# Nanobody mutations against a DUF2280 domain-containing protein

The target is a DUF2280 domain-containing protein from Sphingomonadaceae.

Target sequence: MAELSNDAKLAIVQGLARFSTPAEVVVMVKDEFGIETTVQQVRTYNPDHPKFEAGEKWRTIFQAVRKAYLEDISAIPIASQAFRLNALQKNYD

Starting nanobody, numbered sequentially along the chain: QVQLQESGGGLVQPGGSLRLSCAASGLTSSILFVGWFRQAPGKEREFVAMIYWSSGSTDYADSVKGRFTISRDNGKNTVYLQMDSLKPEDTAVYYCAALSRRSSGNSPFFLSFSWGQGTQVTVSS

Backbone model:
């Protein structure tokens, strides 16, 4: 099977790091790059998933994107972790 | 469309110091963070340090924590890596990288990397 481009890999990693679901990432990558992916394939780019296979470079990028994203939303008045995660989920796309 | 230029590499004795610079140009308002990575011959490129553009917070690899300091000039687009207490194990090509919002395409959601050309650091007794 063909290897994904680095741009497509970054799109997957950043989507997951910003709390998109694997299914949402599949749609976003198709819309932007015209590339078909699967939930199973996308899941291998999540460092928190047992099937993580992408490598240390992508683990570092994932963690940095997540930290940058969480810092951007840290000023939300409701400090509840659940509220912030829910709001992130609704505002992706 | 962020371009990066590293400088400041060289040869230094163990225990010595060097300061690397990374000058960013182009659409620098789109930057999320800037970091330093390094690659020794025959090894994968590894994370060294990063600074987050908005907050100014920093992260370091465990192997350099307490010895290296990443910083940014206020109001300027230059990032520095101060490297103190250098060891032979720090010998590598050091690359500056920026992760930024894409300047092209139909969605500002997507990010892209920009990399510098690298600067050699050699720590030799």
């Amino acid at each position: 099977m063909a290897e994904l481009s680095n741009d497509a890999k970054l799109a997957i990693v950043q989507g997951l790091a910003r709390f998109s679901t694997p299914a949402e990432v599949v749609v976003m990558v198709k819309d932007e790059f015209g590339i078909e992916t699967t939930v199973q394939q996308v899941r291998t780019y999540n460092p928190d998933h047992p099937k993580f296979e992408a490598g240390e470079k992508w683990r570092t990028i994932f963690q940095a994107v997540r930290k940058a994203y969480l810092e951007d939303i840290s000023a939300i008045p409701i400090a509840s972790q659940a509220f912030r995660l829910n709001a992130l989920q609704k505002n992706y796309d | 469309q962020v371009q990066l230029q590293e400088s400041g590499g060289g040869l230094v004795q163990p225990g010595g110091s060097l300061r690397l610079s990374c000058a960013a140009s182009g659409l620098t308002s789109s930057i999320l963070f800037v970091g330093w990575f390094r690659q020794a011959p025959g090894k994968e490129r590894e994370f060294v340090a990063m600074i987050y553009w908005s907050s100014g917070s920093t992260d370091y690899a465990d192997s350099v924590k307490g010895r290296f300091t990443i910083s940014r000039d206020n109001g300027k687009n230059t990032v520095y890596l101060q490297m103190d207490s250098l060891k032979p194990e720090d010998t590598a090509v050091y690359y500056c990288a920026a992760l930024s919002r894409r300047s092209s395409g139909n969605s500002p959601f997507f990010l892209s990397f920009s990399w510098g050309q690298g600067t050699q650091v050699t720590v030799s007794s």

All structures and binding effects here are computed, not measured.

## G105S + S107N + F109E + L111F

Problem: In the nanobody's CDR3, Phe109 rests against target Gly15, Arg18 and Met28, and Leu111 against target Gln14 and Val65; both also form backbone hydrogen bonds. Ser107 grazes target Glu32, and Gly105 has no stable partner. Should this variant be prioritized?

Solution: No; predicted binding falls sharply, and the starting design remains the baseline. No reliable pose emerges. Trading a contacting ring for a charge may be costly, but the four mutations cannot be separated.

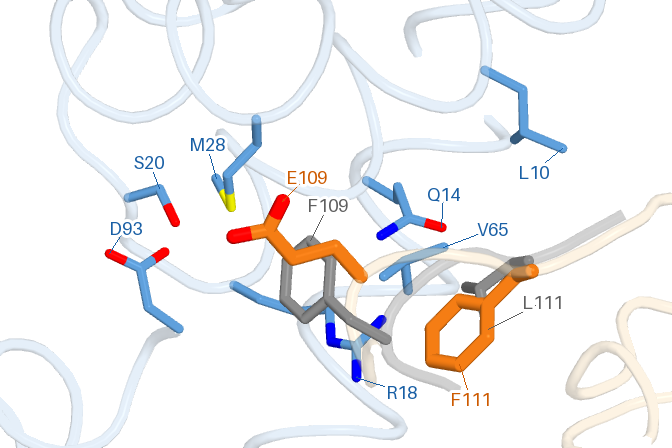
F109E + L111F overlaid on the earlier pose near target Gln14, Arg18, Met28 and Val65, with old side chains gray, new ones orange and target residues blue. Each close-up shows one of several predicted models, with close polar atoms joined by dashes; some don't hold up in repeat predictions, and the text doesn't count them.

## Y52D

Problem: Tyr52 in CDR2 lies against target Ala64, Lys67 and Ala68. Would Y52D make the binder better?

Solution: Probably not; predicted binding is far worse, with no dependable pose. Two alanines and a lysine's hydrocarbon stem likely suit a broad ring better than a short, charged aspartate.

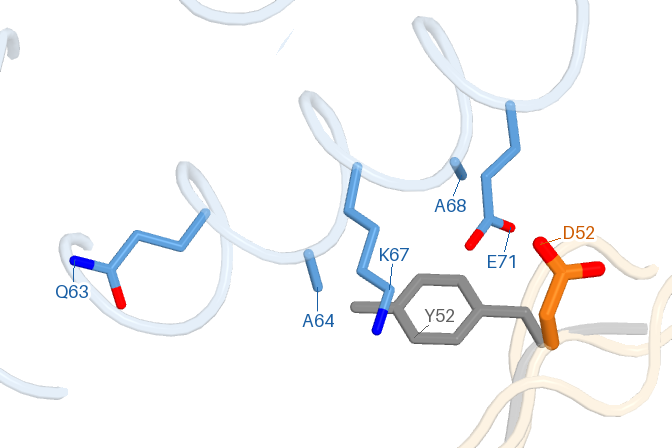
Y52D overlaid on the earlier pose beside target Ala64, Lys67 and Ala68.

## Y52F + S54K

Problem: Tyr52 covers that same patch, while its CDR2 neighbor Ser54 only brushes target Asp72. What is the predicted binding consequence?

Solution: Improvement, and this variant becomes the baseline. Phe52 keeps the ring's contacts, and Lys54 forms a salt bridge with target Asp72. Binder Leu32 gains contact with target Ala68, and binder Ser57 shifts its hydrogen bond from target Glu71 to Lys67. The new charge pair plausibly helps, though neither mutation is tested alone.

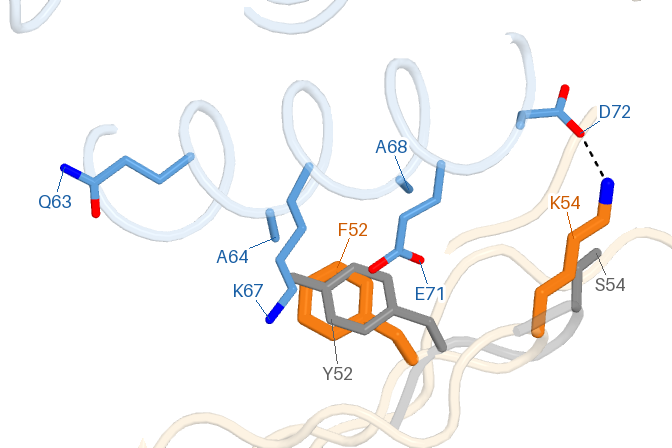
Y52F + S54K with target Ala64, Lys67, Ala68 and Asp72.

## N106S + F110D + L111F + F113L

Problem: In CDR3, Phe110 contacts target Ala11, Met28 and Glu32, Leu111 meets target Gln14 and Val65, and Phe113 sits against target Leu10 and Ile61. Asn106 skims target Asp31 and Glu32. Would these mutations leave binding unaffected?

Solution: No, predicted binding drops, so the baseline stands. Asp110 swaps the ring's contacts for a salt bridge with target Arg18, while Phe111 and Leu113 still touch the target. The binder loses Asp59's bridge to target Lys67, Leu99's contact with target Leu10 and Phe109's backbone bond to target Arg18. One new charge pair apparently cannot offset these losses.

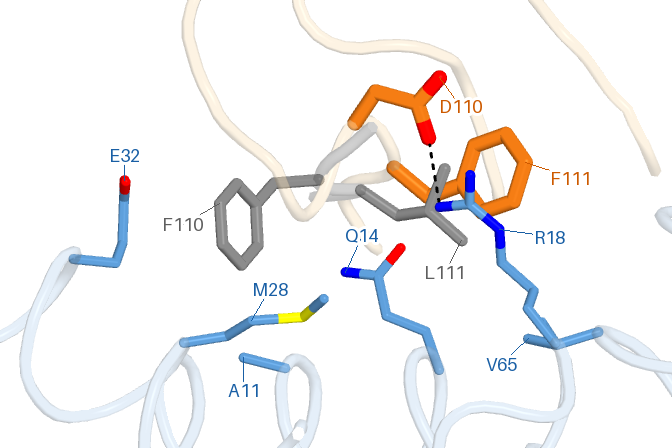
L111F + F110D with target Ala11, Gln14, Arg18, Met28, Glu32 and Val65.

## R102H

Problem: Arg102 in CDR3 forms a salt bridge with target Glu32. Does R102H deserve priority when choosing binders to make?

Solution: No; computed binding falls steeply, and the model cannot place the nanobody with confidence. Histidine is shorter and mostly uncharged, which suggests that a long, positive side chain suits this acidic part of the target.

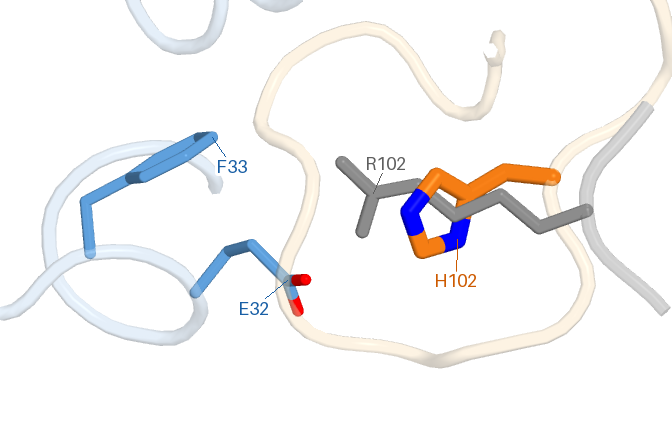
R102H overlaid on the earlier pose near target Glu32 and Phe33.

## S57T + T58N + N106V + F110Y

Problem: In CDR2, Ser57 hydrogen-bonds to target Lys67, which Thr58 just reaches. In CDR3, Asn106 grazes target Asp31 and Glu32, and Phe110 contacts target Ala11, Met28 and Glu32. Would this variant be a better binder?

Solution: Probably not; it looks far worse in prediction, with no trustworthy pose. An added hydroxyl at 110 or branching at 57 might crowd the interface, but no contacts are available to check.

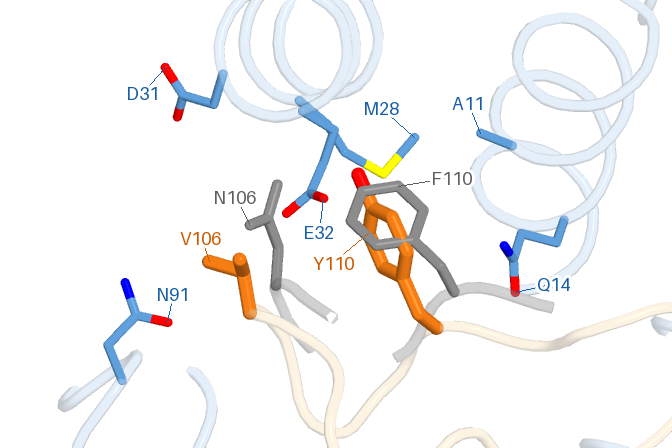
F110Y + N106V with target Ala11, Met28, Asp31 and Glu32.

## F52L + F109N + F110L + S112H

Problem: Binder Phe52 covers target Ala64, Lys67 and Ala68, Phe109 lies against target Arg18 and Met28, and Phe110 against target Ala11, Met28 and Glu32. Ser112 lightly touches target Leu10. Which word describes the predicted effect on binding?

Solution: Decline, and the baseline is retained. Leu52 reaches only target Lys67, Asn109 makes only backbone hydrogen bonds, Leu110 loses target Met28, and His112 remains peripheral. The salt bridges from binder Asp59 and Arg102 also disappear. Removing three rings together probably sacrifices too much nonpolar contact.

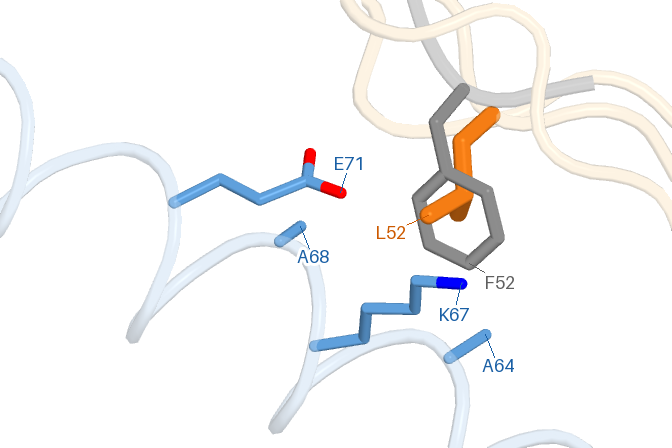
F52L beside target Ala64, Lys67 and Ala68.

## F52Y + N106S

Problem: Binder Phe52 rests on target Ala64, Lys67 and Ala68, and Asn106 skims target Asp31 and Glu32. Is it true that these mutations would leave binding unaffected?

Solution: Yes, predicted binding is essentially unaffected, and the baseline stays. Tyr52 covers the same three residues, while Ser106 has no lasting contact. The ring seems to matter more than its hydroxyl, which hints that Lys54 supplied the earlier gain.

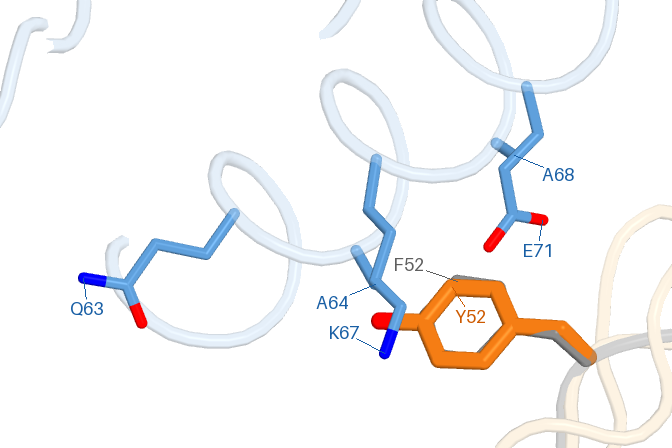
F52Y beside target Ala64, Lys67 and Ala68.

## S55N + F109D + F110Q + L111F

Problem: Ser55 in CDR2 hydrogen-bonds to target Glu71. In CDR3, Phe109, Phe110 and Leu111 together cover target Ala11, Gln14, Arg18, Met28, Glu32 and Val65. Should this variant be prioritized?

Solution: No; modelled binding falls heavily, and no credible pose is found. Making two adjacent aromatic positions polar probably strips the loop of hydrophobic contact, although the other mutations may contribute.

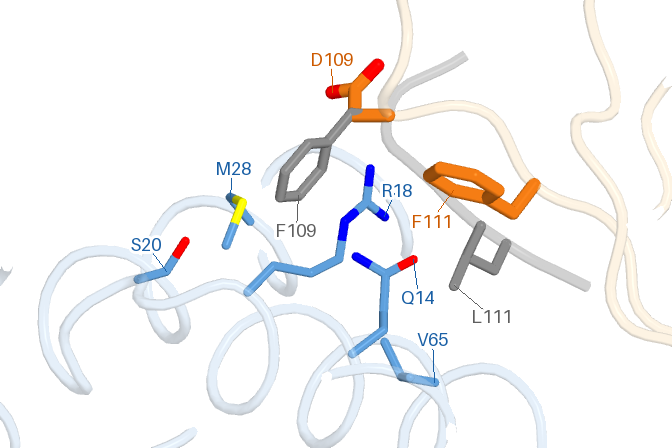
F109D + L111F overlaid on the earlier pose near target Gln14, Arg18, Met28 and Val65.

## F113L

Problem: Phe113 in CDR3 presses against target Leu10 and Ile61. Would F113L improve the binder?

Solution: Probably, yes; predicted binding rises, and F113L joins the baseline. Leu113 touches those residues only lightly, but binder Phe37 now meets target Thr60, and binder Trp115 meets target Lys57. The smaller side chain may let the surrounding surface settle closer.

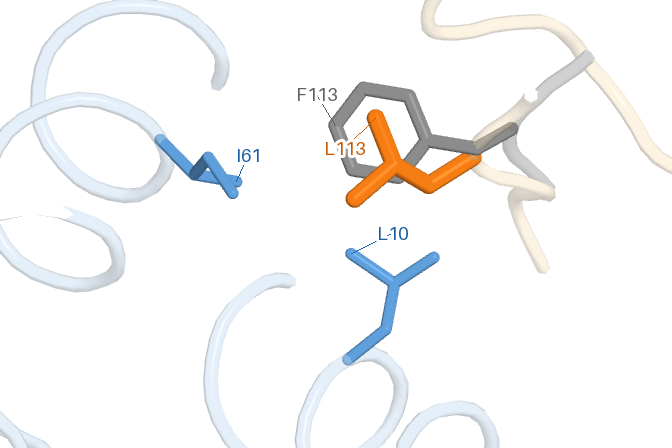
F113L with target Leu10 and Ile61.

## F110L

Problem: Binder Phe110 now contacts target Ala11 and Glu32. What binding change is predicted for F110L?

Solution: None, so the baseline keeps phenylalanine. Leu110 holds both contacts, suggesting that a nonpolar side chain suffices without a ring. Binder Arg102 loses its bridge to target Glu32 at no evident cost, so that particular pairing looks dispensable.

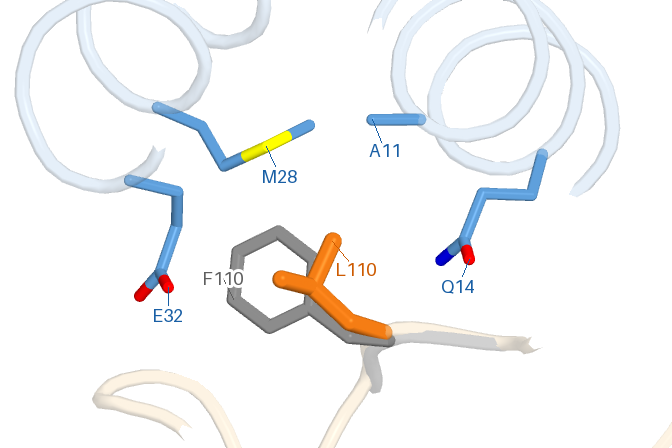
F110L with target Ala11, Gln14, Met28 and Glu32.

## S103A + F110L

Problem: Ser103 in CDR3 has no stable target partner, while Phe110 meets target Ala11 and Glu32. Would this pair leave binding unaffected?

Solution: Yes, essentially unaffected in prediction, and the baseline holds. Ala103 stays clear of the target. Leu110 adds contact with target Met28 as binder Phe109 gives it up, so the exchange may simply balance out.

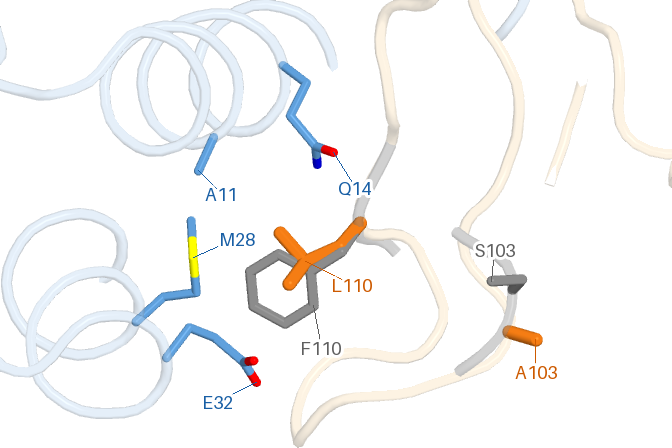
F110L + S103A with target Ala11, Met28 and Glu32.

## D59G + L113A

Problem: Asp59 in CDR2 forms a salt bridge with target Lys67, and Leu113 in CDR3 grazes target Leu10 and Ile61. Is this variant one to prioritize?

Solution: No; predicted binding drops sharply, without a reliable pose. Glycine cannot form the bridge and may loosen the backbone, while alanine may be too small for the hydrophobic patch. Either could be responsible.

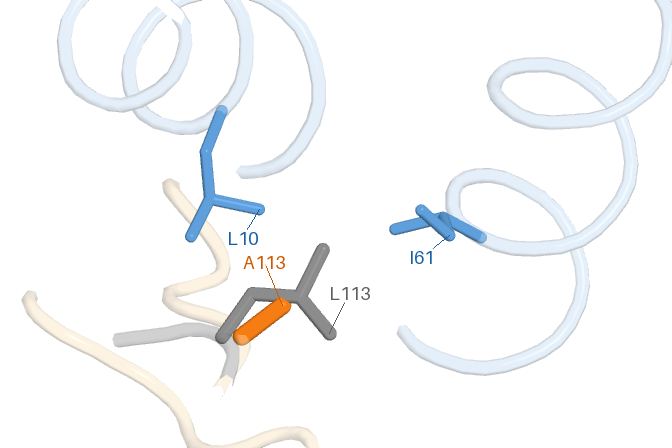
L113A overlaid on the earlier pose beside target Leu10 and Ile61.

## S30G + S100A + S103A + F110L

Problem: Ser30 in CDR1 and Ser100 and Ser103 in CDR3 make no lasting target contact; Phe110 meets target Ala11 and Glu32. Would these mutations make the binder better?

Solution: Probably, yes; computed binding improves, and all four enter the baseline. Leu110 contacts only target Glu32, and the other three remain off the interface. Binder Ser57 and Ser107 gain hydrogen bonds to target Glu71 and Glu32, respectively, while Arg102's bridge and Phe109's contact with target Met28 lapse. Since S103A + F110L was neutral, S30G or S100A probably contributes, perhaps through loop shape.

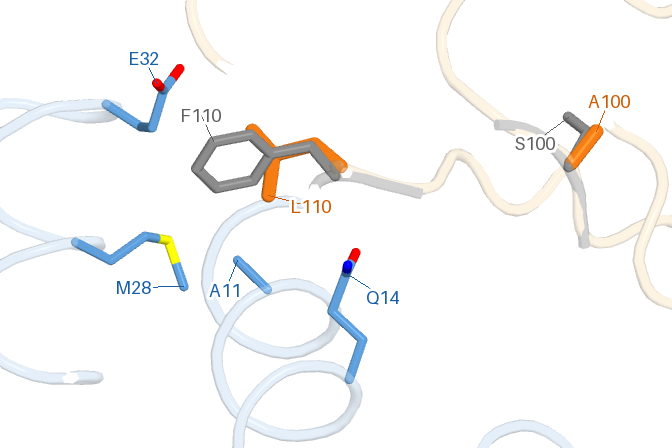
F110L + S100A with target Ala11, Gln14, Met28 and Glu32.

## N106H

Problem: Asn106 in CDR3 now has no consistent target contact. What verdict sums up the predicted effect of N106H?

Solution: None, and the baseline keeps asparagine. His106 brushes target Glu32, while binder Ser107 loses its hydrogen bond there. This edge position appears to contribute little.

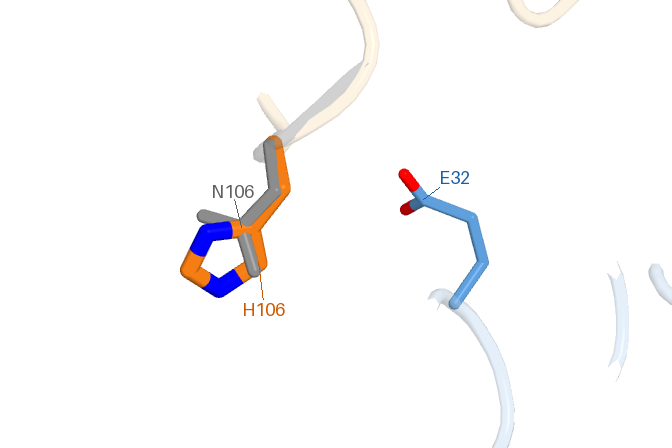
N106H near target Glu32.

## S29G + L32V

Problem: In CDR1, Ser29 has no stable partner, and Leu32 leans on target Val65 and Ala68. Is it true that this pair would leave binding unaffected?

Solution: No, predicted binding rises, making this the new baseline. Gly29 stays off the target, Val32 only skims target Ala64 and Ala68, and binder Ser107 loses its bond to target Glu32. The contacts do not explain the gain; a better-fitting CDR1 shape is one possibility.

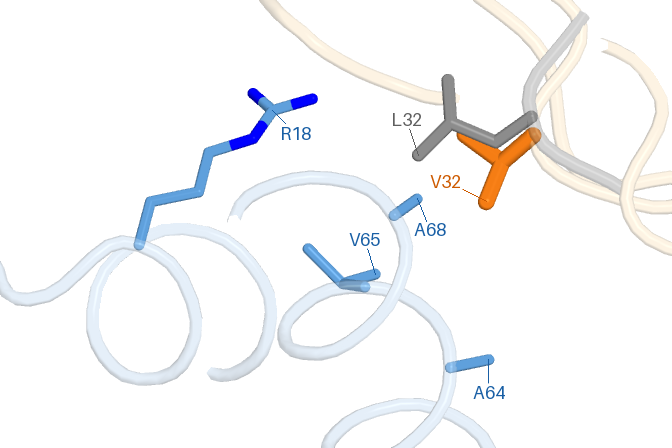
L32V with target Ala64, Val65 and Ala68.

## R102Y + L111M

Problem: Binder Arg102 now forms a salt bridge with target Asp7. Leu111 lies against target Gln14 and Arg18, with a backbone hydrogen bond to the glutamine. Should this variant be prioritized?

Solution: No; predicted binding falls, and the baseline stands. Tyr102 merely grazes target Asp7. Met111 keeps the backbone bond but shifts from target Arg18 to Val65. Binder Phe109 loses its backbone bond to target Arg18, although binder Trp115 gains contact with target Lys57. Losing the positive charge is a plausible cause, consistent with R102H, but L111M may share responsibility.

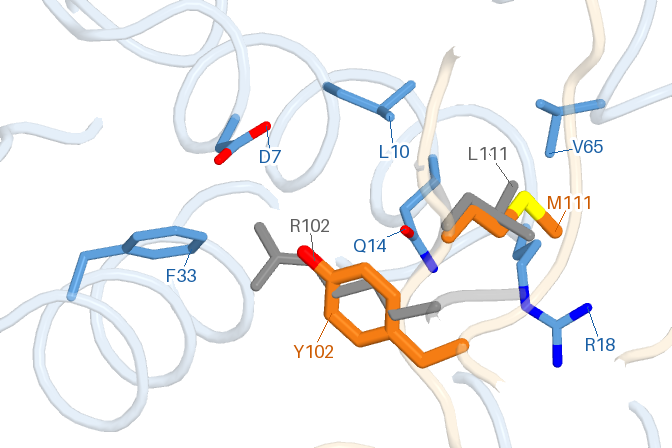
L111M + R102Y with target Asp7, Gln14, Arg18 and Val65.

## What this target wants from a binder

The best design carries S29G + S30G + L32V + Y52F + S54K + S100A + S103A + F110L + F113L. It is predicted to bind far better than the start, with a confidently modelled interface.

Final nanobody: QVQLQESGGGLVQPGGSLRLSCAASGLTGGIVFVGWFRQAPGKEREFVAMIFWKSGSTDYADSVKGRFTISRDNGKNTVYLQMDSLKPEDTAVYYCAALARRASGNSPFLLSLSWGQGTQVTVSS

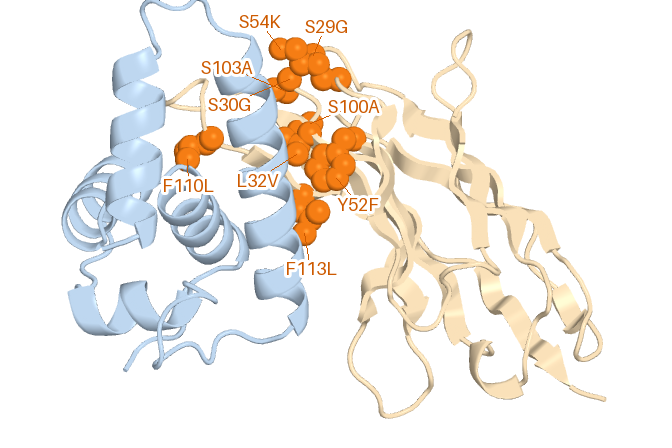
The final complex, with the target pale blue, the binder pale orange and side chains that differ from the start as orange spheres.

In CDR2, the predictions favor an aromatic ring at 52 over target Ala64, Lys67 and Ala68, surrounded by polar partners. Binder Lys54 pairs with target Asp72, Asp59 with target Lys67, and Ser55 and Ser57 with target Glu71. Binder Phe33 and Met50 add nonpolar contact with target Ala64, and framework Phe47 with target Thr60.

In CDR3, they favor arginine at 102, within reach of target Asp7 or Glu32, and nonpolar residues at 109 to 111, where the backbone bonds to target Gln14 and Arg18. Phenylalanine and leucine serve equally at 110, while leucine is preferred to phenylalanine at 113. Binder Leu99 covers target Leu10. Smaller CDR1 residues accompany gains, though none is tested alone.

The clearest substitutions to avoid are aspartate at 52 and histidine at 102. The predictions also disfavor polar residues at 109 and 110, bulkier replacements for Leu111, and trimming 59 and 113 together, but that evidence comes only from combined mutations.